User: The target is a bacterial ABM domain-containing protein: MILVTGSAIARQDSIDEVRRLSLEHVQRSRAEPGCISHAVHVDCENPLKFVFIEQWADRAALLAHFAVPASRGFARALQALVSEPTTLEVYDAARMTGL

The starting antibody Fv, numbered sequentially along each chain, is: VH: QVQLQESGAELVRPGASVKLSCKASGYTYTDYEMNWVKQRPGQGLEWIGNIVATYDTTNYNQKFKDKATLTVDKSSNTAYIQLSSPTSEDSAVYYCTRYVEYHDYWGQGTTLTVSA VL: DIQLTQSPALMSASPGEKVTMTCSASSSVFSIYWYQQKPRSSPKPWIYLVSNLVSGVPARFSGSGSGTSYSLTISSMEAEDAATYYCQQDLFLPATFGGGTKLELK

Co-folded model of the target and the binder:
Amino acid sequence: MILVTGSAIARQDSIDEVRRLSLEHVQRSRAEPGCISHAVHVDCENPLKFVFIEQWADRAALLAHFAVPASRGFARALQALVSEPTTLEVYDAARMTGL
Amino acid sequence: QVQLQESGAELVRPGASVKLSCKASGYTYTDYEMNWVKQRPGQGLEWIGNIVATYDTTNYNQKFKDKATLTVDKSSNTAYIQLSSPTSEDSAVYYCTRYVEYHDYWGQGTTLTVSA
Amino acid sequence: DIQLTQSPALMSASPGEKVTMTCSASSSVFSIYWYQQKPRSSPKPWIYLVSNLVSGVPARFSGSGSGTSYSLTISSMEAEDAATYYCQQDLFLPATFGGGTKLELK
């Protein structure tokens, strides 16, 4: 299972557009093959900061997601709306069962 | 049948702005991302920037931000790159290329020569 | 910017030889594309998403790798495979290309 975390810090004048595009993106991504979950959150300590948390079945599913035209278009559009570079962290992860 | 037809070779004087074109057929520019790539003789490929027309978004490589202006004319299904204040360093082949999962179609390239 | 370094810059192979060339990234990338370019032609998409062959690419080609290290392999060199090969990442802007590996027929 692949765990992805991402962040985007919207400019003050872009916050509504970032929210709109992010919701469209995560809702569309949930229907993609191998998507276990895809959600966007607002940081309680920074209302301009959007945090993405994603789970993908495998690396192939995640790579296919990066290539979906609409997902790629979202990522490109987001770059023009943020005040600093977006972040993306990718982990090969397994759910722990013995804790 | 998808084709990207670029404008013909250009010879320009330093400082004379130039506009290169890329006409698409077999699809509509507004449905897909269009990218521009520079290749100097004997050198590799450099990404200049793209237009994501659906989101009305243009992204530039910072290296080209003050050199290149990317536009699309939806009525003629044509993408353009305008180069301001050309120098000899701008002499290169300029490609347009479509992205759908990968860069599946490339124009034939436009050779720009900036005279000394 | 993520720098891609291709090795070797120049190589040659006889028909039937196995060919391997590498693409090294300055930081982790998750998606690598490969292009074939012949003289006086535009680049042709060859391999996408690390290991998928573009339609029409011969099965003797393969791509592999992860993290910062990727490769393109030809299991058995053919004369028509002589070309320059470029790797690209475009997940992180700006999109960047490797410097190319020129493959010549020996």
């Amino acid at each position: 299972m692949i765990l992805v975390t991402g962040s985007a810090i919207a400019r003050q004048d872009s916050i509504d557009e970032v929210r709109r595009l992010s919701l469209e993106h995560v809702q569309r991504s949930r229907a993609e093959p191998g998507c276990i979950s895809h959600a966007v959150h607002v940081d309680c300590e920074n209302p301009l900061k959007f945090v993405f948390i994603e789970q993908w079945a495998d690396r192939a599913a995640l790579l296919a997601h990066f290539a979906v035209p609409a997902s790629r278009g979202f990522a490109r559009a987001l770059q023009a709306l943020v005040s600093e570079p977006t972040t993306l962290e990718v982990y090969d992860a397994a759910r722990m069962t013995g804790l | 049948q998808v084709q990207l037809q670029e404008s013909g070779a250009e010879l320009v004087r330093p400082g004379a702005s130039v506009k290169l074109s890329c006409k698409a057929s077999g699809y509509t520019y507004t449905d897909y991302e269009m990218n521009w790539v520079k290749q100097r003789p004997g050198q590799g490929l450099e990404w200049i920037g793209n237009i994501v027309a659906t989101y009305d978004t243009t992204n530039y490589n910072q290296k080209f931000k003050d050199k290149a202006t990317l536009t699309v004319d939806k009525s003629s299904n044509t993408a353009y790159i305008q180069l301001s204040s050309p120098t000899s360093e701008d002499s290169a082949v300029y490609y347009c290329t479509r992205y759908v999962e990968y860069h599946d179609y490339w124009g034939q390239g436009t050779t720009l020569t900036v005279s000394a | 910017d993520i720098q891609l370094t291709q090795s070797p810059a120049l190589m040659s192979a006889s028909p039937g030889e196995k060919v391997t060339m590498t693409c090294s990234a300055s930081s982790s990338v998750f998606s690598i594309y490969w292009y074939q370019q012949k003289p006086r032609s535009s680049p042709k998409p060859w391999i996408y998403l690390v290991s998928n062959l573009v339609s029409g690419v011969p099965a003797r080609f393969s791509g592999s790798g992860s993290g910062t290290s990727y490769s393109l392999t030809i299991s058995s060199m053919e004369a028509e495979d002589a070309a320059t090969y470029y790797c690209q990442q475009d997940l992180f802007l700006p999109a960047t290309f490797g410097g190319g590996t020129k493959l010549e027929l020996k």

Model: All structures and binding outcomes here are computed predictions, with nothing measured in an assay.

User: The first trial is H:T57F/L:L93Y, where H: and L: mark the heavy and light chains and target residues have no prefix. H:T57 in CDR-H2 rests on A77, and L:L93 in CDR-L3 lies against R76 and Q79. Does this weaken the interaction?

Model: Yes, the predicted interaction weakens. H:F57 extends to A80, while L:Y93 hydrogen-bonds to R76 but leaves Q79. Either ring may be too bulky for this helical surface.

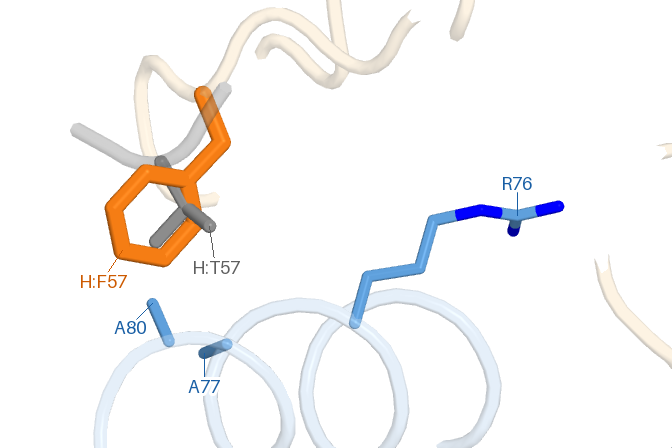
H:T57F near R76, A77 and A80, with the old side chain gray, the new one orange and target residues blue. These views use one predicted model apiece and draw its polar contacts as dashes; the text goes by what most predictions agree on, which may be fewer bonds.

User: In L:F30W/L:L93D, the same leucine changes along with L:F30, a CDR-L1 residue touching F66 and V90. What is the consequence?

Model: Decline, as modelled. L:W30 adds L88 and a backbone hydrogen bond to R59, and L:D93 forms a salt bridge with R76. However, the Q79 contact goes and L:F92 leaves L88, so the new polar contacts may not repay the lost packing.

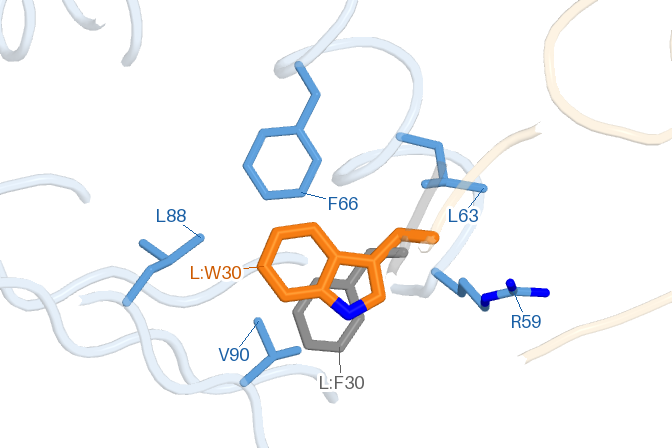
L:F30W beside R59, F66, L88 and V90.

User: H:N59 in CDR-H2 hydrogen-bonds to the R76 backbone, and L:L49 in CDR-L2 covers L63 and A67. Does H:N59E/L:L49I reduce affinity?

Model: Yes, it reduces predicted affinity. L:I49 keeps the same partners, while the longer H:E59 shifts to Q79 and the A80 backbone. Losing the R76 bond could be the cost, though the isoleucine may also contribute.

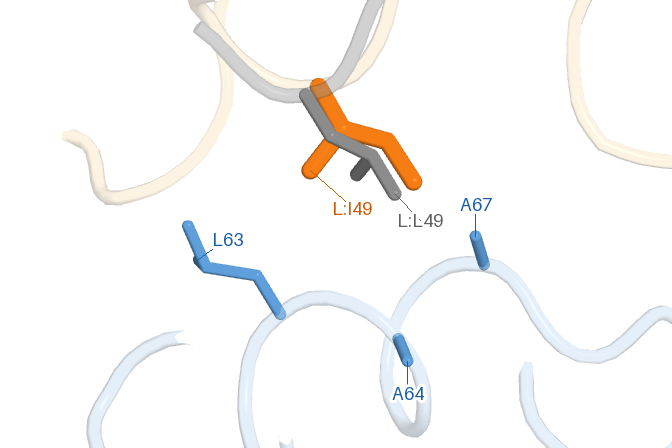
L:L49I with L63, A64 and A67.

User: H:E33Y/H:N59D changes that asparagine and the CDR-H1 glutamate that salt-bridges R72 and R76. Is this variant predicted to be the better binder?

Model: No, it is predicted to be far worse, and its placement is too uncertain to read contacts from. Removing the charge that pairs with the arginines is a plausible cause, but neither mutation is tested alone.

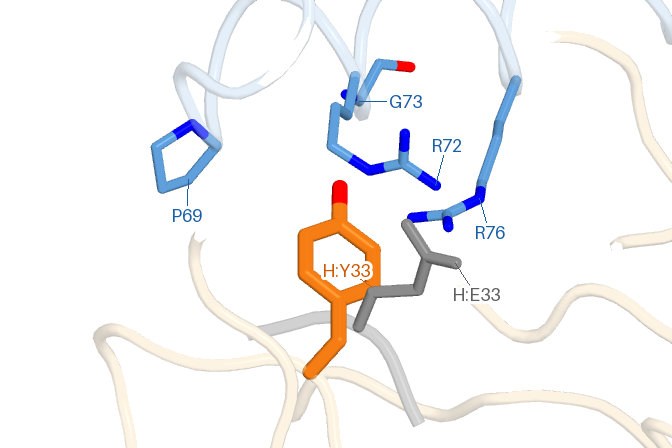
H:E33Y with P69, R72, G73 and R76.

User: L:D90 in CDR-L3 has a salt bridge with R72 and a backbone hydrogen bond to R76. Which binds more strongly, L:D90S or the parent?

Model: The variant is predicted to be stronger and becomes the parent. L:S90 hydrogen-bonds to R72 and keeps the backbone bond. With H:E33 already pairing with the arginines, a neutral hydroxyl may suffice here, and it is cheaper to strip of water than a carboxylate.

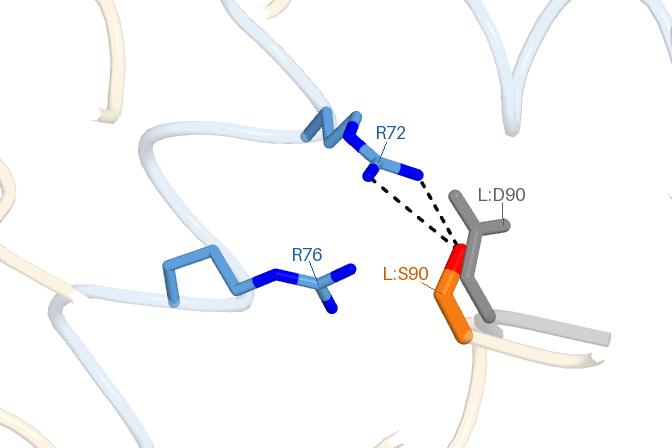
L:D90S next to R72 and R76.

User: H:Y55 in CDR-H2 lies across L21, G73 and A77. Does H:Y55S weaken the interaction?

Model: Yes, the modelled interaction is much weaker. H:S55 makes no lasting contact with the target. Glycine and alanine leave a shallow nonpolar patch on the helix, which serine is probably too short and polar to cover.

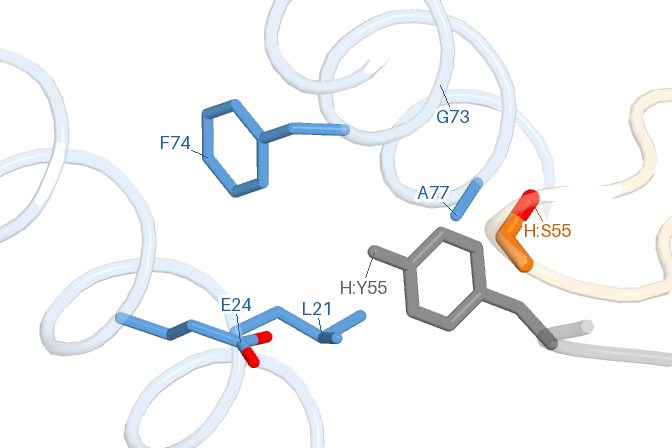
H:Y55S facing L21, G73, F74 and A77.

User: In the current parent, H:T57 touches A77 and A80, and L:F30 touches L88 and V90. What verdict describes H:T57S/L:F30Y?

Model: Improvement, by prediction, and both mutations carry forward. H:S57 keeps only A77, and L:Y30 only V90. These reduced contacts don't explain the gain, and neither mutation can be credited alone.

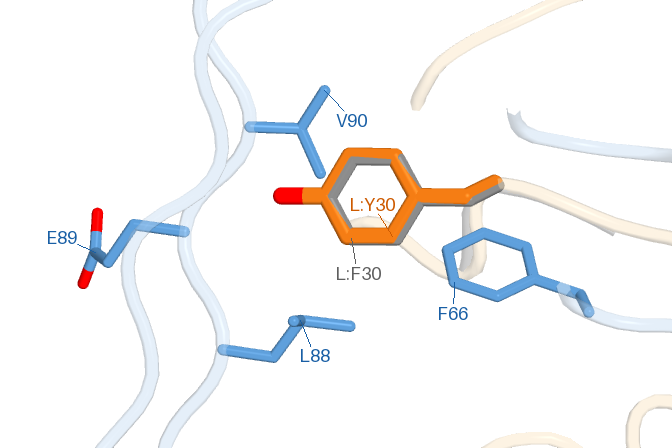
L:F30Y alongside F66, L88 and V90.

User: H:S57V/L:Y30F replaces that serine on A77 and that tyrosine on V90. Does it reduce affinity?

Model: Yes, computed affinity falls. H:V57 still meets A77, and L:F30 spreads over F66, L88 and V90, while L:L91 loses L88. Both mutations remove a hydroxyl, so some polarity may suit one or both sites.

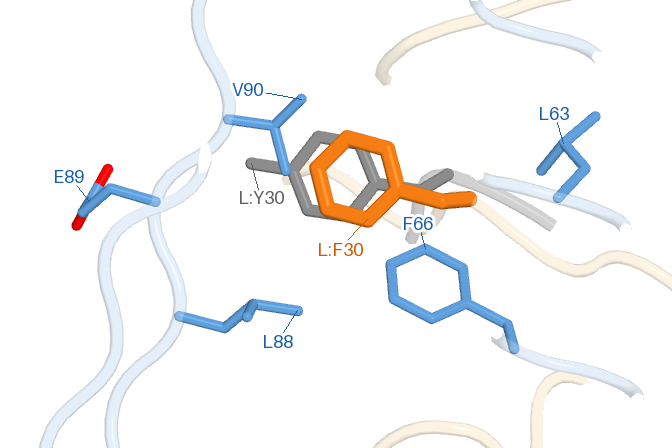
L:Y30F against F66, L88 and V90.

User: L:S90 hydrogen-bonds to R72 and, through its backbone, to R76. Its neighbor L:L91 contacts F66 and L88. Is L:S90D/L:L91I predicted to bind better?

Model: No, it is predicted to bind worse. L:D90 salt-bridges R72 and R76, but L:I91 keeps only F66, and H:Y99 in CDR-H3 loses P69 and its bond to the A67 backbone. This agrees with the earlier preference for serine, although isoleucine may share responsibility.

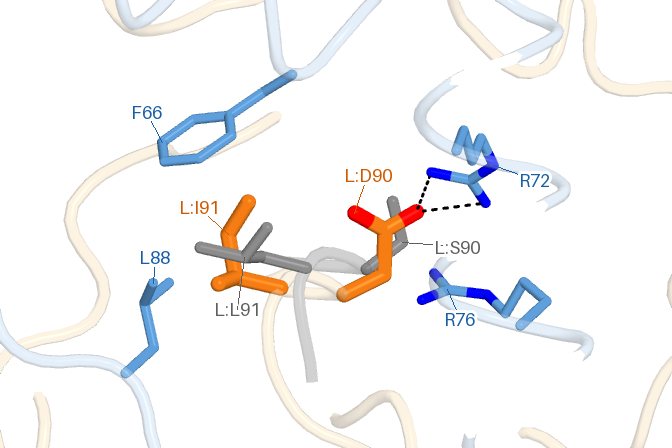
L:S90D/L:L91I among F66, R72, R76 and L88.

User: H:V52 in CDR-H2 sits against G73 and R76, and L:L91 against F66 and L88. How does H:V52N/L:L91W rank against the parent?

Model: The parent is predicted to bind far more strongly. H:N52 only grazes G73, while L:W91 trades L88 for R72, A75 and a backbone bond to R76. H:S57, H:N59 and L:Y30 all lose contacts, suggesting that the large ring, the loss of valine or both disturb the wider fit.

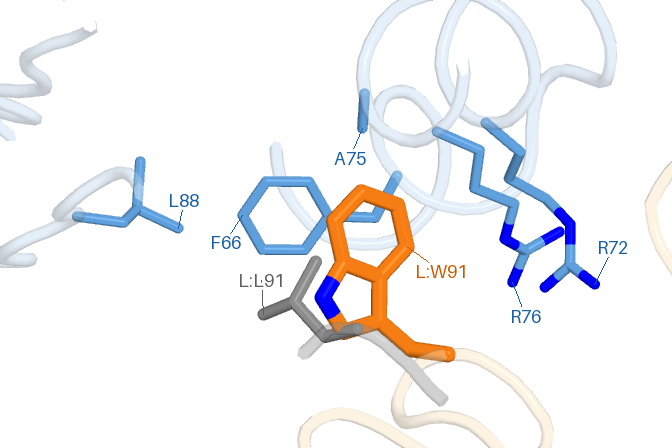
L:L91W with F66, R72, A75, R76 and L88.

User: H:Y102 in CDR-H3 leans on A67, and L:S31 in CDR-L1 just brushes L63. Does H:Y102K/L:S31T weaken the interaction?

Model: No, the predicted interaction tightens, and this becomes the parent. H:K102 has no persistent target contact, while L:T31 now meets F66. Threonine's extra methyl group plausibly suits that aromatic surface, though its effect is not separated from the lysine's.

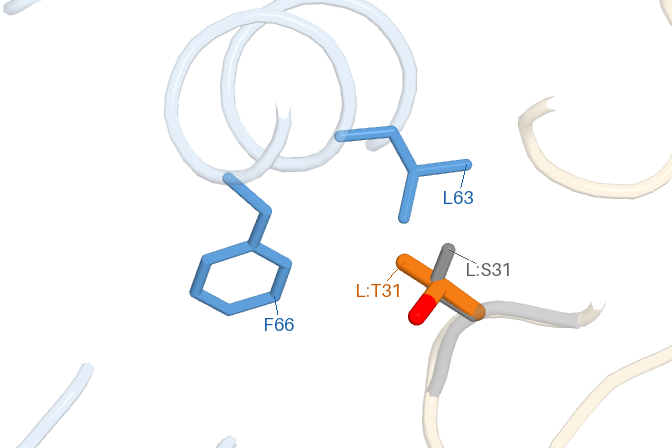
L:S31T near L63 and F66.

User: H:E101 in CDR-H3 skims A67 and P69, and L:L93 rests on R76 and Q79. What follows from H:E101I/L:L93Q?

Model: Decline, in the prediction. H:I101 makes only slight contact with P69, and L:Q93 keeps R76 but loses Q79. Leucine may fit the nonpolar stems of those side chains better than glutamine does.

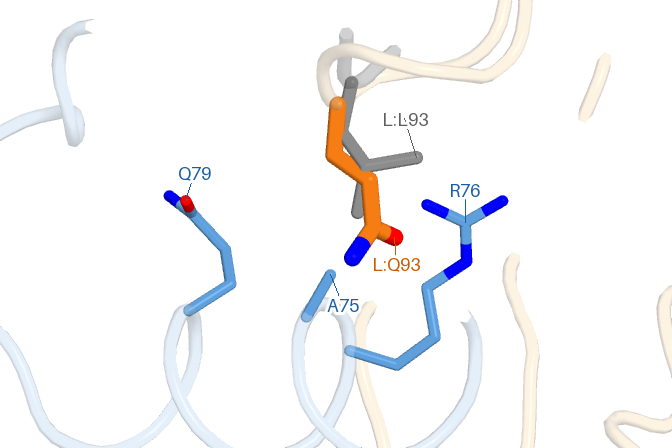
L:L93Q beside A75, R76 and Q79.

User: Does H:Y55M, replacing the ring over L21, G73 and A77, reduce affinity?

Model: No, predicted affinity stays about the same, and the parent is kept. H:M55 covers G73 and A77 and exchanges L21 for F74. Taken with the serine result, this suggests that the site needs nonpolar bulk, which need not be aromatic.

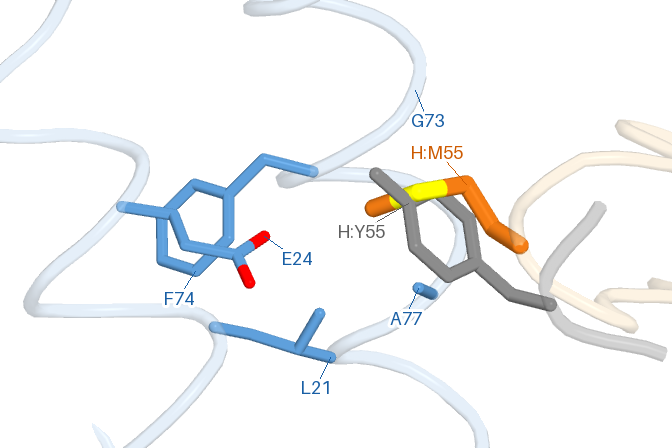
H:Y55M with L21, G73, F74 and A77.

User: L:Y30 now touches L88 and V90, and L:L93 still touches R76 and Q79. Is L:Y30N/L:L93V predicted to be the better binder?

Model: No, it is predicted to be far worse. L:N30 swaps L88 for F66, L:V93 keeps leucine's partners, and H:Y99 again loses P69 and its A67 backbone bond. The smaller side chains may support the interface less well, though their partners alone don't explain so large a drop.

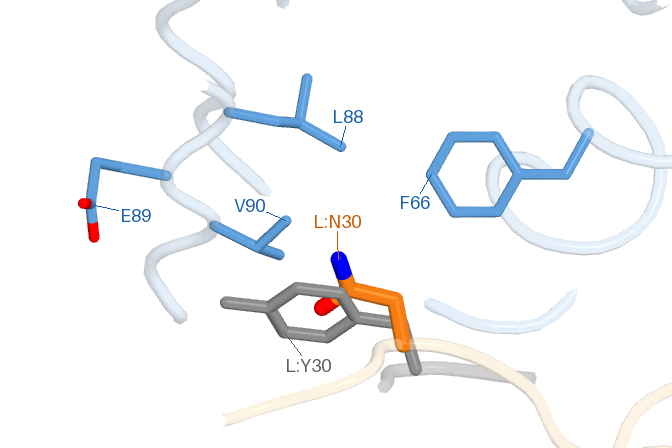
L:Y30N near F66, L88 and V90.

User: L:Y30V/L:T31S changes the tyrosine on L88 and V90 and the threonine on F66. Which binds more strongly, variant or parent?

Model: The parent, according to the prediction. L:V30 reaches only F66, and L:S31 falls back to a glancing contact with L63. Both side chains shrink, probably leaving this hydrophobic patch less well covered.

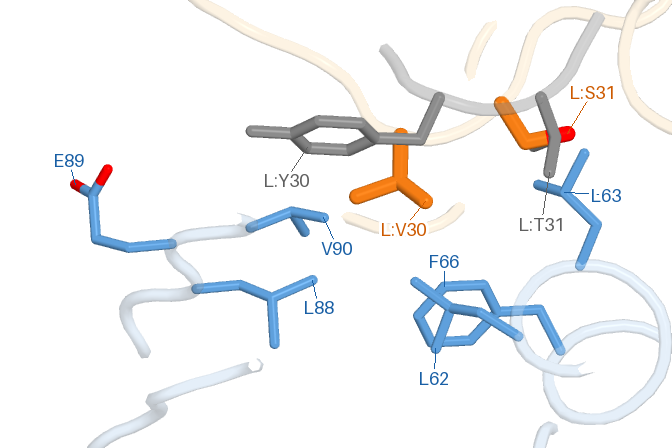
L:Y30V/L:T31S with L63, F66, L88 and V90.

User: Which design is best overall?

Model: The one carrying H:T57S/H:Y102K/L:F30Y/L:S31T/L:D90S. It has a confidently modelled interface and is predicted to bind far better than the starting design.

Its sequence is: VH: QVQLQESGAELVRPGASVKLSCKASGYTYTDYEMNWVKQRPGQGLEWIGNIVATYDSTNYNQKFKDKATLTVDKSSNTAYIQLSSPTSEDSAVYYCTRYVEKHDYWGQGTTLTVSA VL: DIQLTQSPALMSASPGEKVTMTCSASSSVYTIYWYQQKPRSSPKPWIYLVSNLVSGVPARFSGSGSGTSYSLTISSMEAEDAATYYCQQSLFLPATFGGGTKLELK

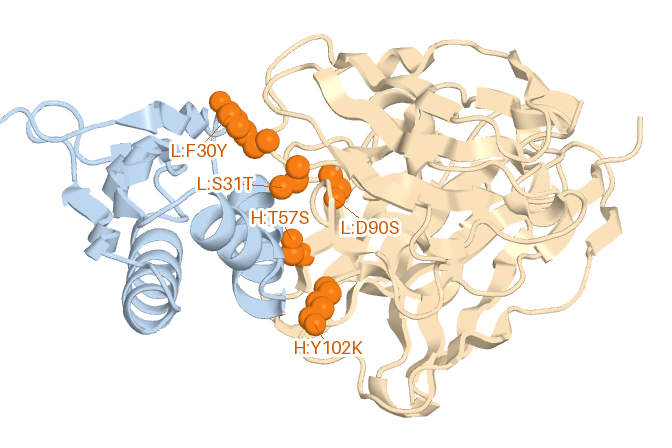
The whole final complex, with the target pale blue, the binder pale orange and side chains that differ from the start as orange spheres.

User: What does this target want from a binder?

Model: Around R72 and R76, the predictions favor an acid at H:E33, a small neutral hydrogen-bonding residue at L:S90, and H:N59 reaching the R76 backbone. Along the same helix, they favor nonpolar bulk at position H:55, either tyrosine or methionine, over G73 and A77. The best design also has a small serine at H:57, H:V52 and L:L93 against R76, and H:Y99 across A67, P69 and R72.

On the hydrophobic patch of F66, L88 and V90, they favor L:Y30, L:T31 and L:L91 alongside L:F92, with L:L49 covering nearby L63 and A67.

The predictions argue against serine at H:55 and aspartate at L:90. More tentatively, because these mutations come in pairs, they disfavor losing the H:E33 charge, enlarging H:57, shrinking L:Y30, and replacing L:L91 or L:L93. Extra salt bridges or contacts do not reliably improve predicted binding, especially when existing packing is lost.